# Mutating a minibinder against a nucleotidyltransferase domain

The starting design is a 65-residue minibinder with three helices. Its target is a polymerase beta nucleotidyltransferase domain-containing protein from Gammaproteobacteria.

Target sequence: MSIEKTGLSKANIIEIVQFTQRFTAIDKVILFGSRAKGTHKVGSDVDLAISGSAVSYAIINELSYLLNEESTLPYYFDLINIDTINSSSLLTHIKEYGVDLNKLNG

Starting binder sequence: QMSREAVRRLKELLEPYYLIRLAYKQALYPGNPPAETRGMGVDEILDKYSPSDEEYFRFVALAEQ

The predicted pose of the binder on its target:
């Protein structure tokens, strides 16, 4: 899987992953949307699907705050709990294009 | 390598675009497209409410002043 397709630098991905690692409940962090497809604009949102059986609404909100308000990353982050997705088209998109950020960083 | 303050200013400039996209995502992802989006794909809708790369870089320049 090619990092260049996402428009995010290796340093960007490392920082995102580091924020997510503050939450032991998080199992996977999956990039989706335009950056996962390689169709993004420079300023496109960073769309993240968060997985983990113990992931709560509170965890999603706190992580969203950290990425959007505390980080120095010049992007808006849109986070969803993958277990709450009811849209078959969105689930298919994530299955087909989703990128596990932990696998990109090793 | 933008400073924290410059990132904050950039996000203030970007916020109106983001809030519109967020509202559409909240309708589109569950499968409830607003009537004004009839016949449009998700990518087309989101692209309509996004700054061009040129506009984005102009916002970056403003944020760094």

All structures and effects described here are predictions from a structural model, and none has been verified by experiment.

Helix 1 supplies most of the contacts. The binder's R4, V7, K11 and Y18 lie along a stretch of the target from N68 to Y76. Further on, its R21 and K25 form salt bridges with an acidic patch made of target D45, D47 and D78, and its Y29 rests against target F32 and L90. On helix 2, binder D43 and D47 pair with target K37 and K41. On helix 3, binder D53, Y56 and F57 gather around target V42.

Each variant is made from the parent, the best design so far, and compared with it. Mutations always refer to the binder, and target residues are identified as such.

## L46Q

L46, on helix 2, has no consistent contact with the target. With glutamine here, the modelled complex is likely tighter than the parent's, and the mutation is carried forward.

Q46 lies against target S44 and D45 and hydrogen-bonds to the backbone of the latter. An amide probably suits this polar loop better than leucine, whose side chain cannot form hydrogen bonds. Elsewhere, binder Y18 and Y29 gain contacts while D53 and Y56 lose some.

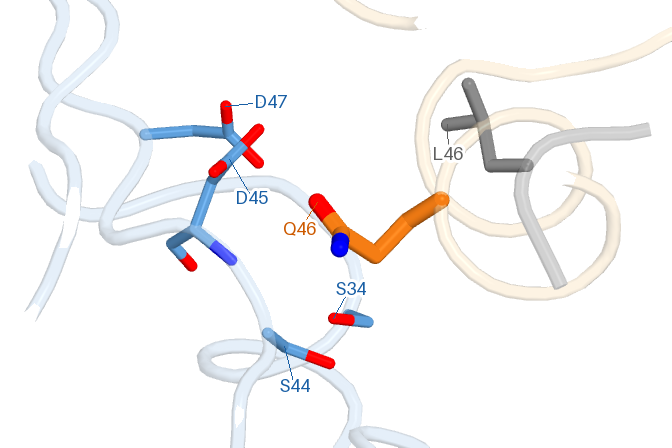
L46Q near target S34, S44, D45 and D47, with the old side chain in gray, the new one in orange and target residues in blue. Only one of the repeated predictions is pictured each time, with dashes for its possible hydrogen bonds; a bond that most other predictions lack is treated as absent in the text.

## E12W + Y56V

E12, on helix 1, only grazes target Y76, while Y56, on helix 3, rests against target V42 and G43. Together, the mutations are predicted to strongly disfavor binding, and the parent is kept.

The model cannot place this variant reliably. Valine may be too short to replace the tyrosine ring, but the bulky new tryptophan could also be responsible.

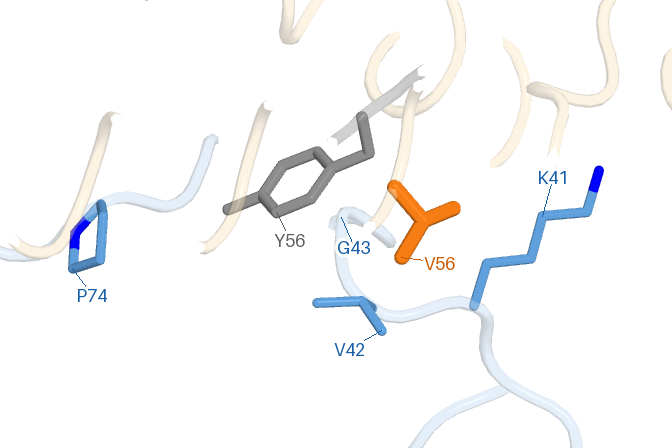
Y56V, with the variant overlaid on the earlier design's pose, near target K41, V42, G43 and P74.

## L14A + F59M

L14, on helix 1, leans on target Y76, and F59, on helix 3, makes no lasting target contact. This variant is expected to surpass the parent in binding, and both mutations are retained.

A14 only brushes target Y76, and M59 stays out of the interface, so the contacts do not explain the gain. Either mutation could be its source.

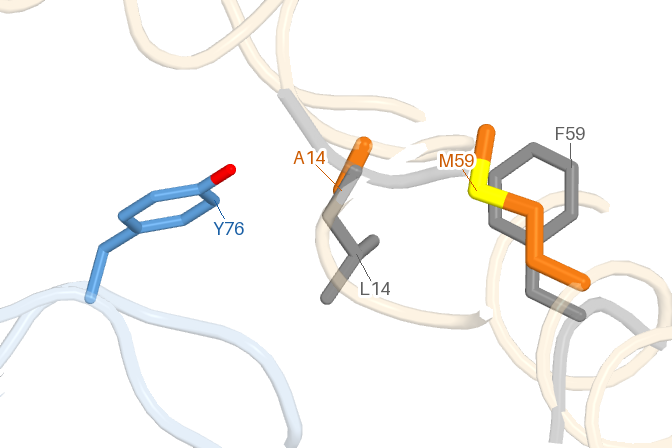
L14A + F59M, shown with target Y76.

## F57R

F57, on helix 3, sits against target V42. With arginine in its place, the binder is predicted to bind about as well as before, and the parent stands.

R57 makes no consistent target contact, although binder A14 settles closer to target Y76. The phenylalanine contact seems dispensable.

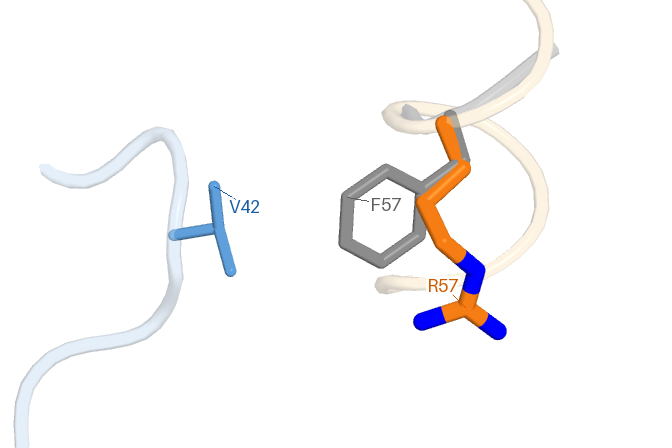
F57R beside target V42.

## E15L

E15, on helix 1, lies just within reach of target Y76. The leucine variant is expected to bind much as the parent does and is not adopted.

L15 now rests against target Y76. Since binder K11 and Y18 already engage that residue, more nonpolar contact may add little.

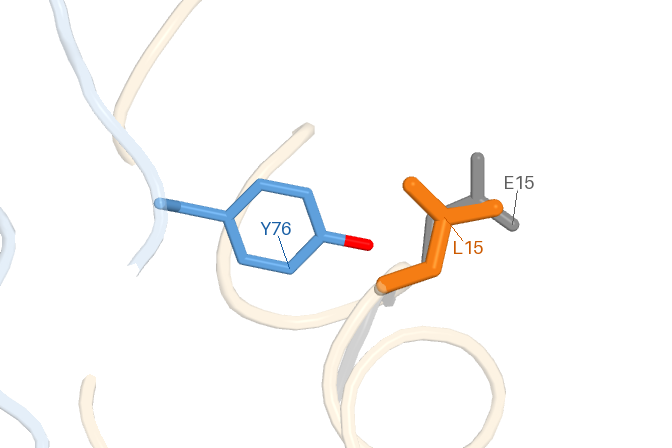
E15L beside target Y76.

## K25Q + D47A

In the parent, K25 on helix 1 forms salt bridges with target D45 and D47, and the binder's own D47, on helix 2, pairs with target K41. These mutations seem to hurt predicted binding severely and are discarded.

Q25 hydrogen-bonds to target D78, A47 holds target K41 only through a backbone hydrogen bond, and binder Q46 loses touch with target S44. Neutral hydrogen bonds are probably a poor substitute for the charge pairs, though the cost cannot be divided between the mutations.

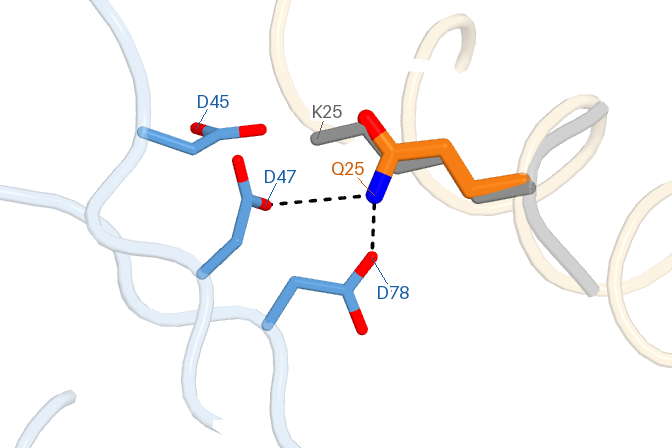
K25Q near target D45, D47 and D78.

## R21L + K25P

R21 and K25, a turn apart on helix 1, both form salt bridges with target D45, and K25 also reaches target D47. The mutant complex is predicted to be far looser, so the parent remains.

L21 scarcely reaches target D45, and P25 has no stable contact. The binder shifts, and its Y29 loses target F32, D78 and I80. Removing positive charge opposite the acidic patch is a likely cause, and proline, which lacks a backbone NH, may also distort the helix.

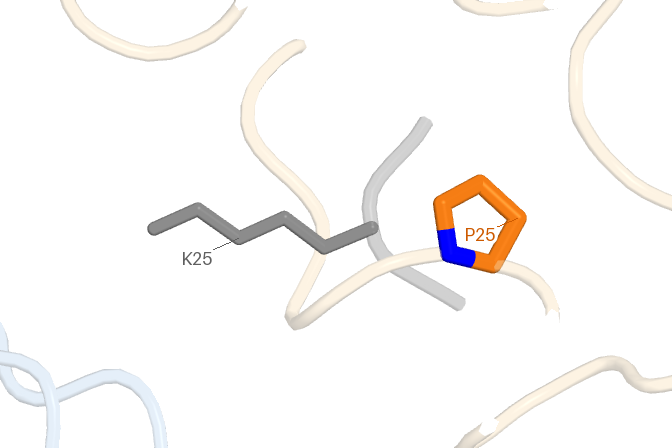
K25P, with the old binder overlaid on the new pose and no target residue close enough to draw.

## Y17R + P30Q

Both positions are on helix 1, where Y17 has no regular target contact and P30 skims target N86 and S87. In the model, the pair appears to favor binding, and it passes into the new parent.

R17 remains out of contact, and Q30 only grazes target N86. Binder R21 fits more closely against target D45, while Y29 loses a backbone hydrogen bond to target S87. These changes offer no clear explanation. Extra positive charge might complement the acidic patch, or replacing proline might relax the helix end.

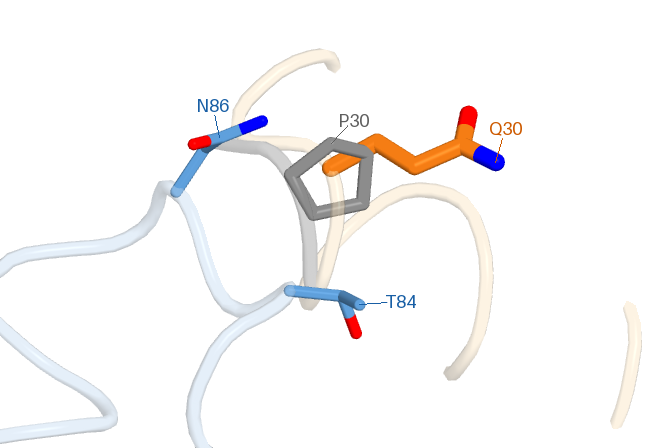
P30Q near target T84 and N86.

## Q46E

Q46 lies against target S44 and D45, hydrogen-bonding to the D45 backbone. With glutamate, the variant is expected to roughly equal the parent in binding, and glutamine stays.

E46 hydrogen-bonds to the side chain and backbone of target S34, but brings negative charge close to target D45 and D47. The new bonds and the repulsion may roughly cancel.

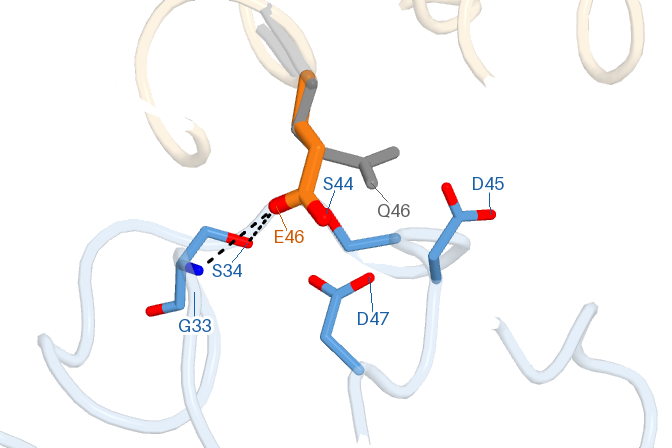
Q46E among target G33, S34, S44, D45 and D47.

## L22R + Y29L

On helix 1, L22 has marginal contact with target D78. Y29 rests against target F32, I80 and L90 and shares a backbone hydrogen bond with target N86. With both mutations, the binder is predicted to bind about the same, and neither is kept.

R22 gains no salt bridge to target D78. L29 trades target F32 for I85 while keeping the other contacts, which suggests that this hydrophobic patch does not require an aromatic ring.

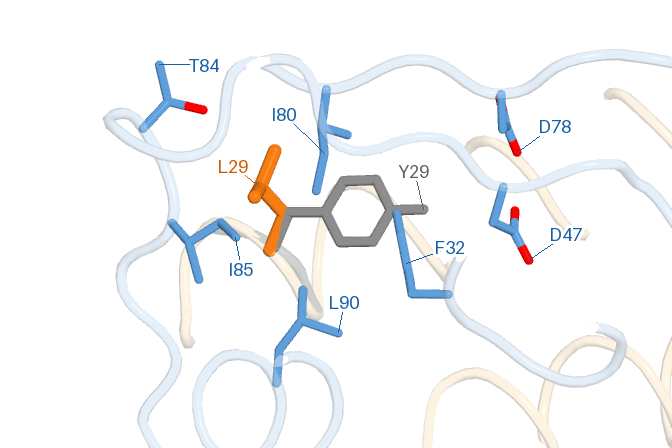
Y29L near target F32, I80, I85 and L90.

## Q46R

Here arginine replaces the glutamine that contacts target S44 and D45. The variant is predicted to bind far worse than the parent and is set aside.

R46 lies against target S34 and forms no salt bridge with the nearby aspartates. Binder V42, on helix 2, also loses its contacts with target F32, L90 and H93. Since glutamine and glutamate both fit, size and hydrogen-bond geometry seem to matter more than charge, and the longer arginine may unseat this part of the helix.

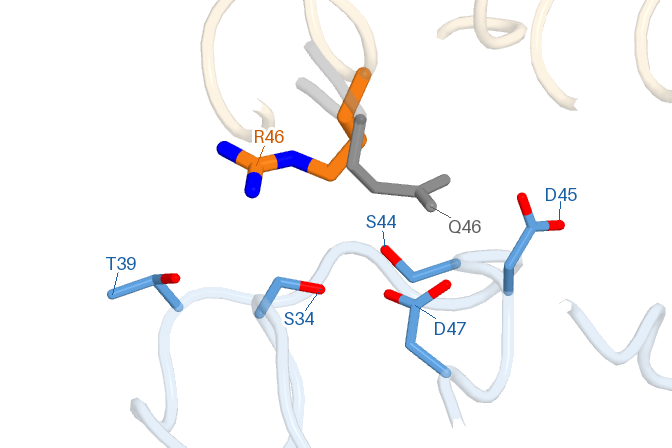
Q46R among target S34, T39, S44, D45 and D47.

## P51H

P51, in the loop between helices 2 and 3, makes only glancing contact with target K41. Histidine seems to hurt modelled binding greatly, so proline stays.

H51 brushes target G43 and S44, and binder R21 fits less closely against target D45. Such modest changes hardly explain the loss. Proline's rigidity may help position the flanking helices.

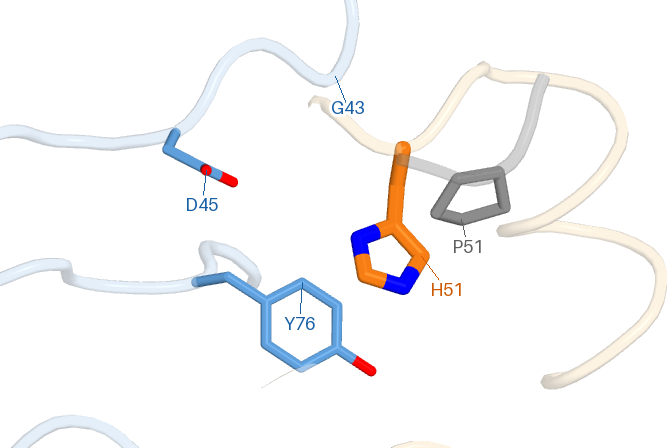
P51H, with the old binder overlaid on the new pose, near target G43, D45 and Y76.

## Y56Q

Y56, on helix 3, covers target V42 and G43. The modelled complex with glutamine here is likely much looser, and the parent is unchanged.

Q56 touches the same residues, so the contacts alone do not account for the result. A broad ring may cover this loop better than a narrow polar side chain, or may brace the binder's fold. Either reading also fits the earlier variant containing Y56V.

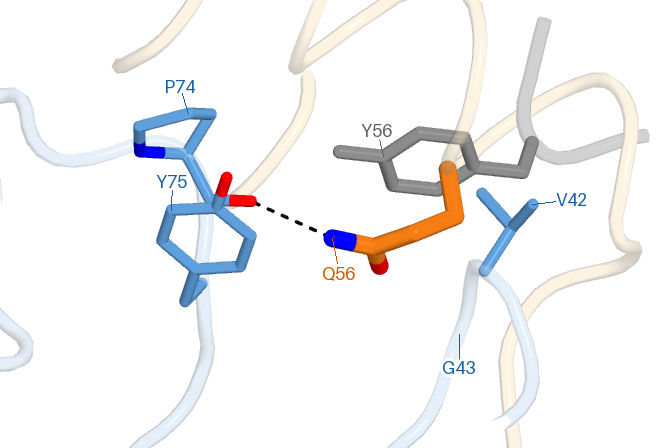
Y56Q, with the old binder overlaid on the new pose, near target V42, G43, P74 and Y75.

## Y29H

Y29 contacts target F32, I80 and L90, with a backbone hydrogen bond to target N86. On its own, histidine appears to be neutral for predicted binding and is not carried forward.

H29 loses target F32 but keeps the rest. As with leucine, reaching target I80 and L90 seems sufficient.

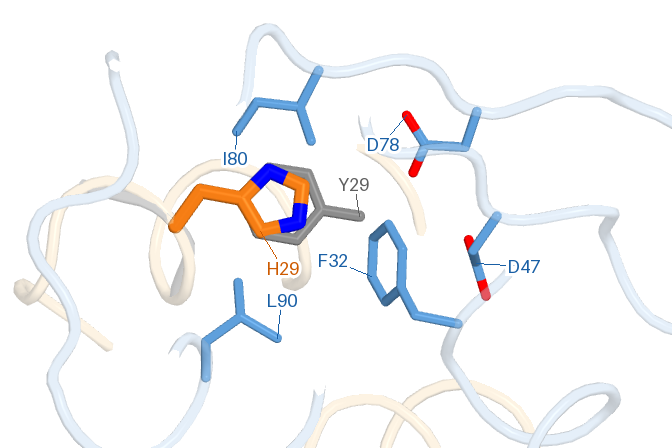
Y29H near target F32, I80 and L90.

## Y29R + Q30I

Y29 occupies the patch formed by target F32, I80 and L90, and its neighbor Q30 skims target N86. This variant is expected to fall far short of the parent in binding and is dropped.

No reliable binding arrangement emerges. A charged arginine would plausibly fit poorly among these nonpolar residues, but isoleucine may contribute too.

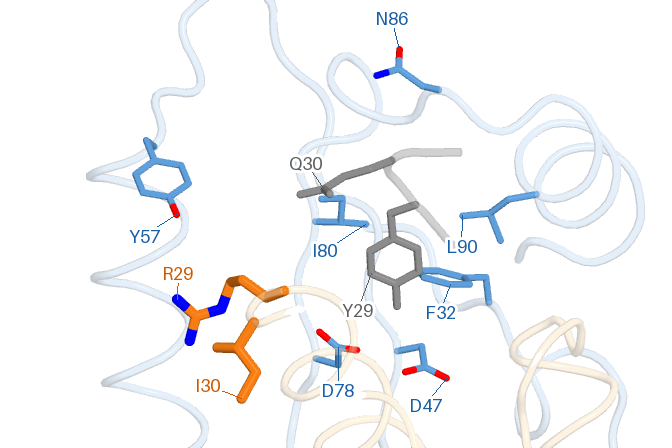
Y29R + Q30I, with the variant overlaid on the earlier design's pose, near target F32, I80, N86 and L90.

## D43A

D43, on helix 2, lies against target S34 and K37 and forms a salt bridge with the lysine. With alanine, the binder is predicted to bind worse, so aspartate is retained.

A43 keeps only the contact with target S34, and binder Q46 loses its hydrogen bond to the backbone of target D45. This single mutation suggests that the charge pair helps seat helix 2.

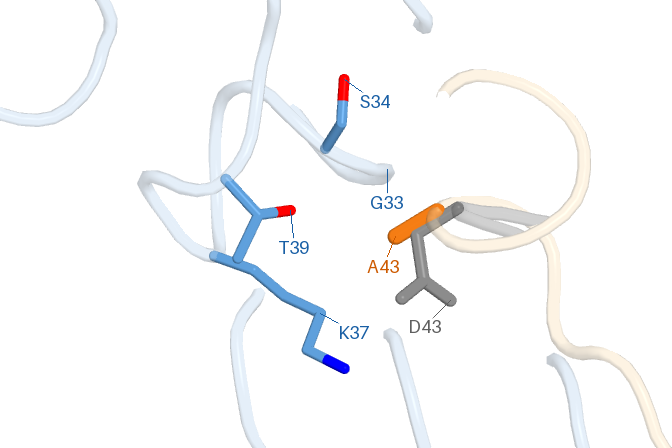
D43A near target G33, S34, K37 and T39.

## Y29R + Q46I

Y29 sits on the target's hydrophobic patch, and Q46 contacts target S44 and D45. The double mutant is expected to bind far worse, and the parent stays.

The model again finds no dependable placement. Both variants containing Y29R behave this way, which casts suspicion on arginine without isolating it. Here isoleucine also removes a hydrogen-bonding side chain.

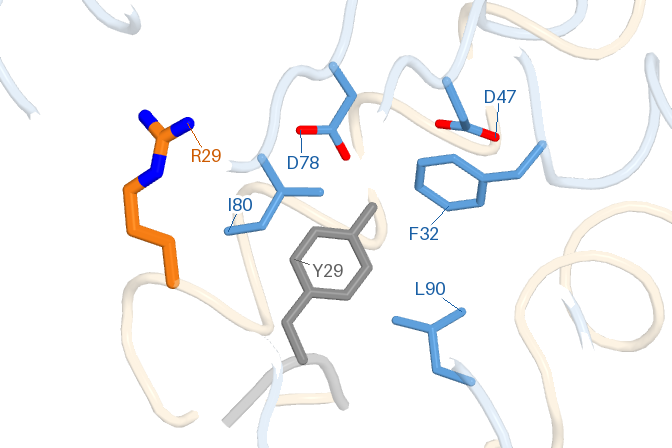
Y29R, with the variant overlaid on the earlier design's pose, near target F32, I80 and L90.

## L22Y + V42H

L22, on helix 1, only grazes target D78, while binder V42, on helix 2, nestles against target F32, L90 and H93. The pair seems to hurt predicted binding and is not kept.

Y22 now rests against target D78. H42 keeps target F32 and hydrogen-bonds to target D47, but leaves target L90 and H93, and binder D43 and Q46 also lose contacts. A compact nonpolar residue may seat helix 2 better, although tyrosine's role cannot be separated.

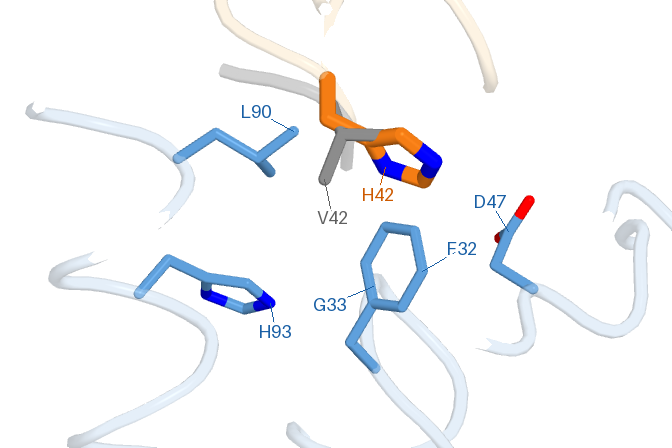
V42H among target F32, G33, D47, L90 and H93.

## The final design and what the target favors

The best design carries L14A + Y17R + P30Q + L46Q + F59M. It is predicted to bind far better than the starting design, and its interface is modelled with confidence.

Final binder sequence: QMSREAVRRLKELAEPRYLIRLAYKQALYQGNPPAETRGMGVDEIQDKYSPSDEEYFRMVALAEQ

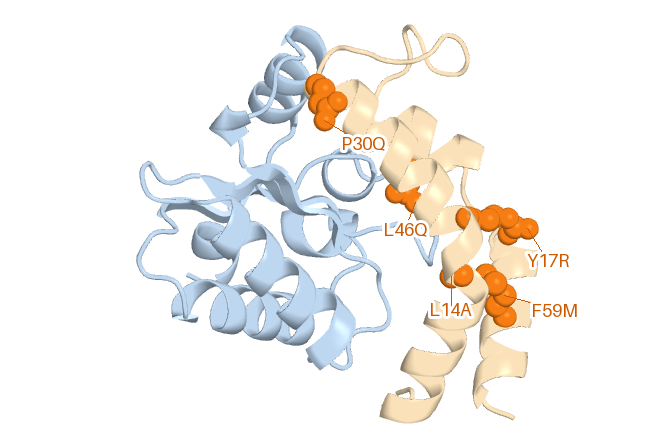
The final complex, with the target in pale blue, the binder in pale orange and side chains that differ from the start as orange spheres.

The predictions favor matching the target's charges. Binder R21 and K25 supply positive charge to target D45, D47 and D78, while binder D43 and D47 supply negative charge to target K37 and K41. Only D43 is tested alone, but every variant that removes any of these charges is predicted to fare worse.

At binder position 46, the predictions favor a medium-sized polar side chain, glutamine or glutamate. The target's hydrophobic surface around F32, I80 and L90 appears to suit valine at binder position 42 and tyrosine, histidine or leucine at 29. Tyrosine at binder position 56, over target V42 and G43, and proline at 51 both appear worth keeping, whereas 15 and 57 tolerate the substitutions tried. Binder R4, V7, K11 and Y18 remain in the interface but are never mutated, so their importance is untested.

The predictions argue against arginine at binder position 46 and, less directly, against arginine at 29, histidine at 42 and proline at 25.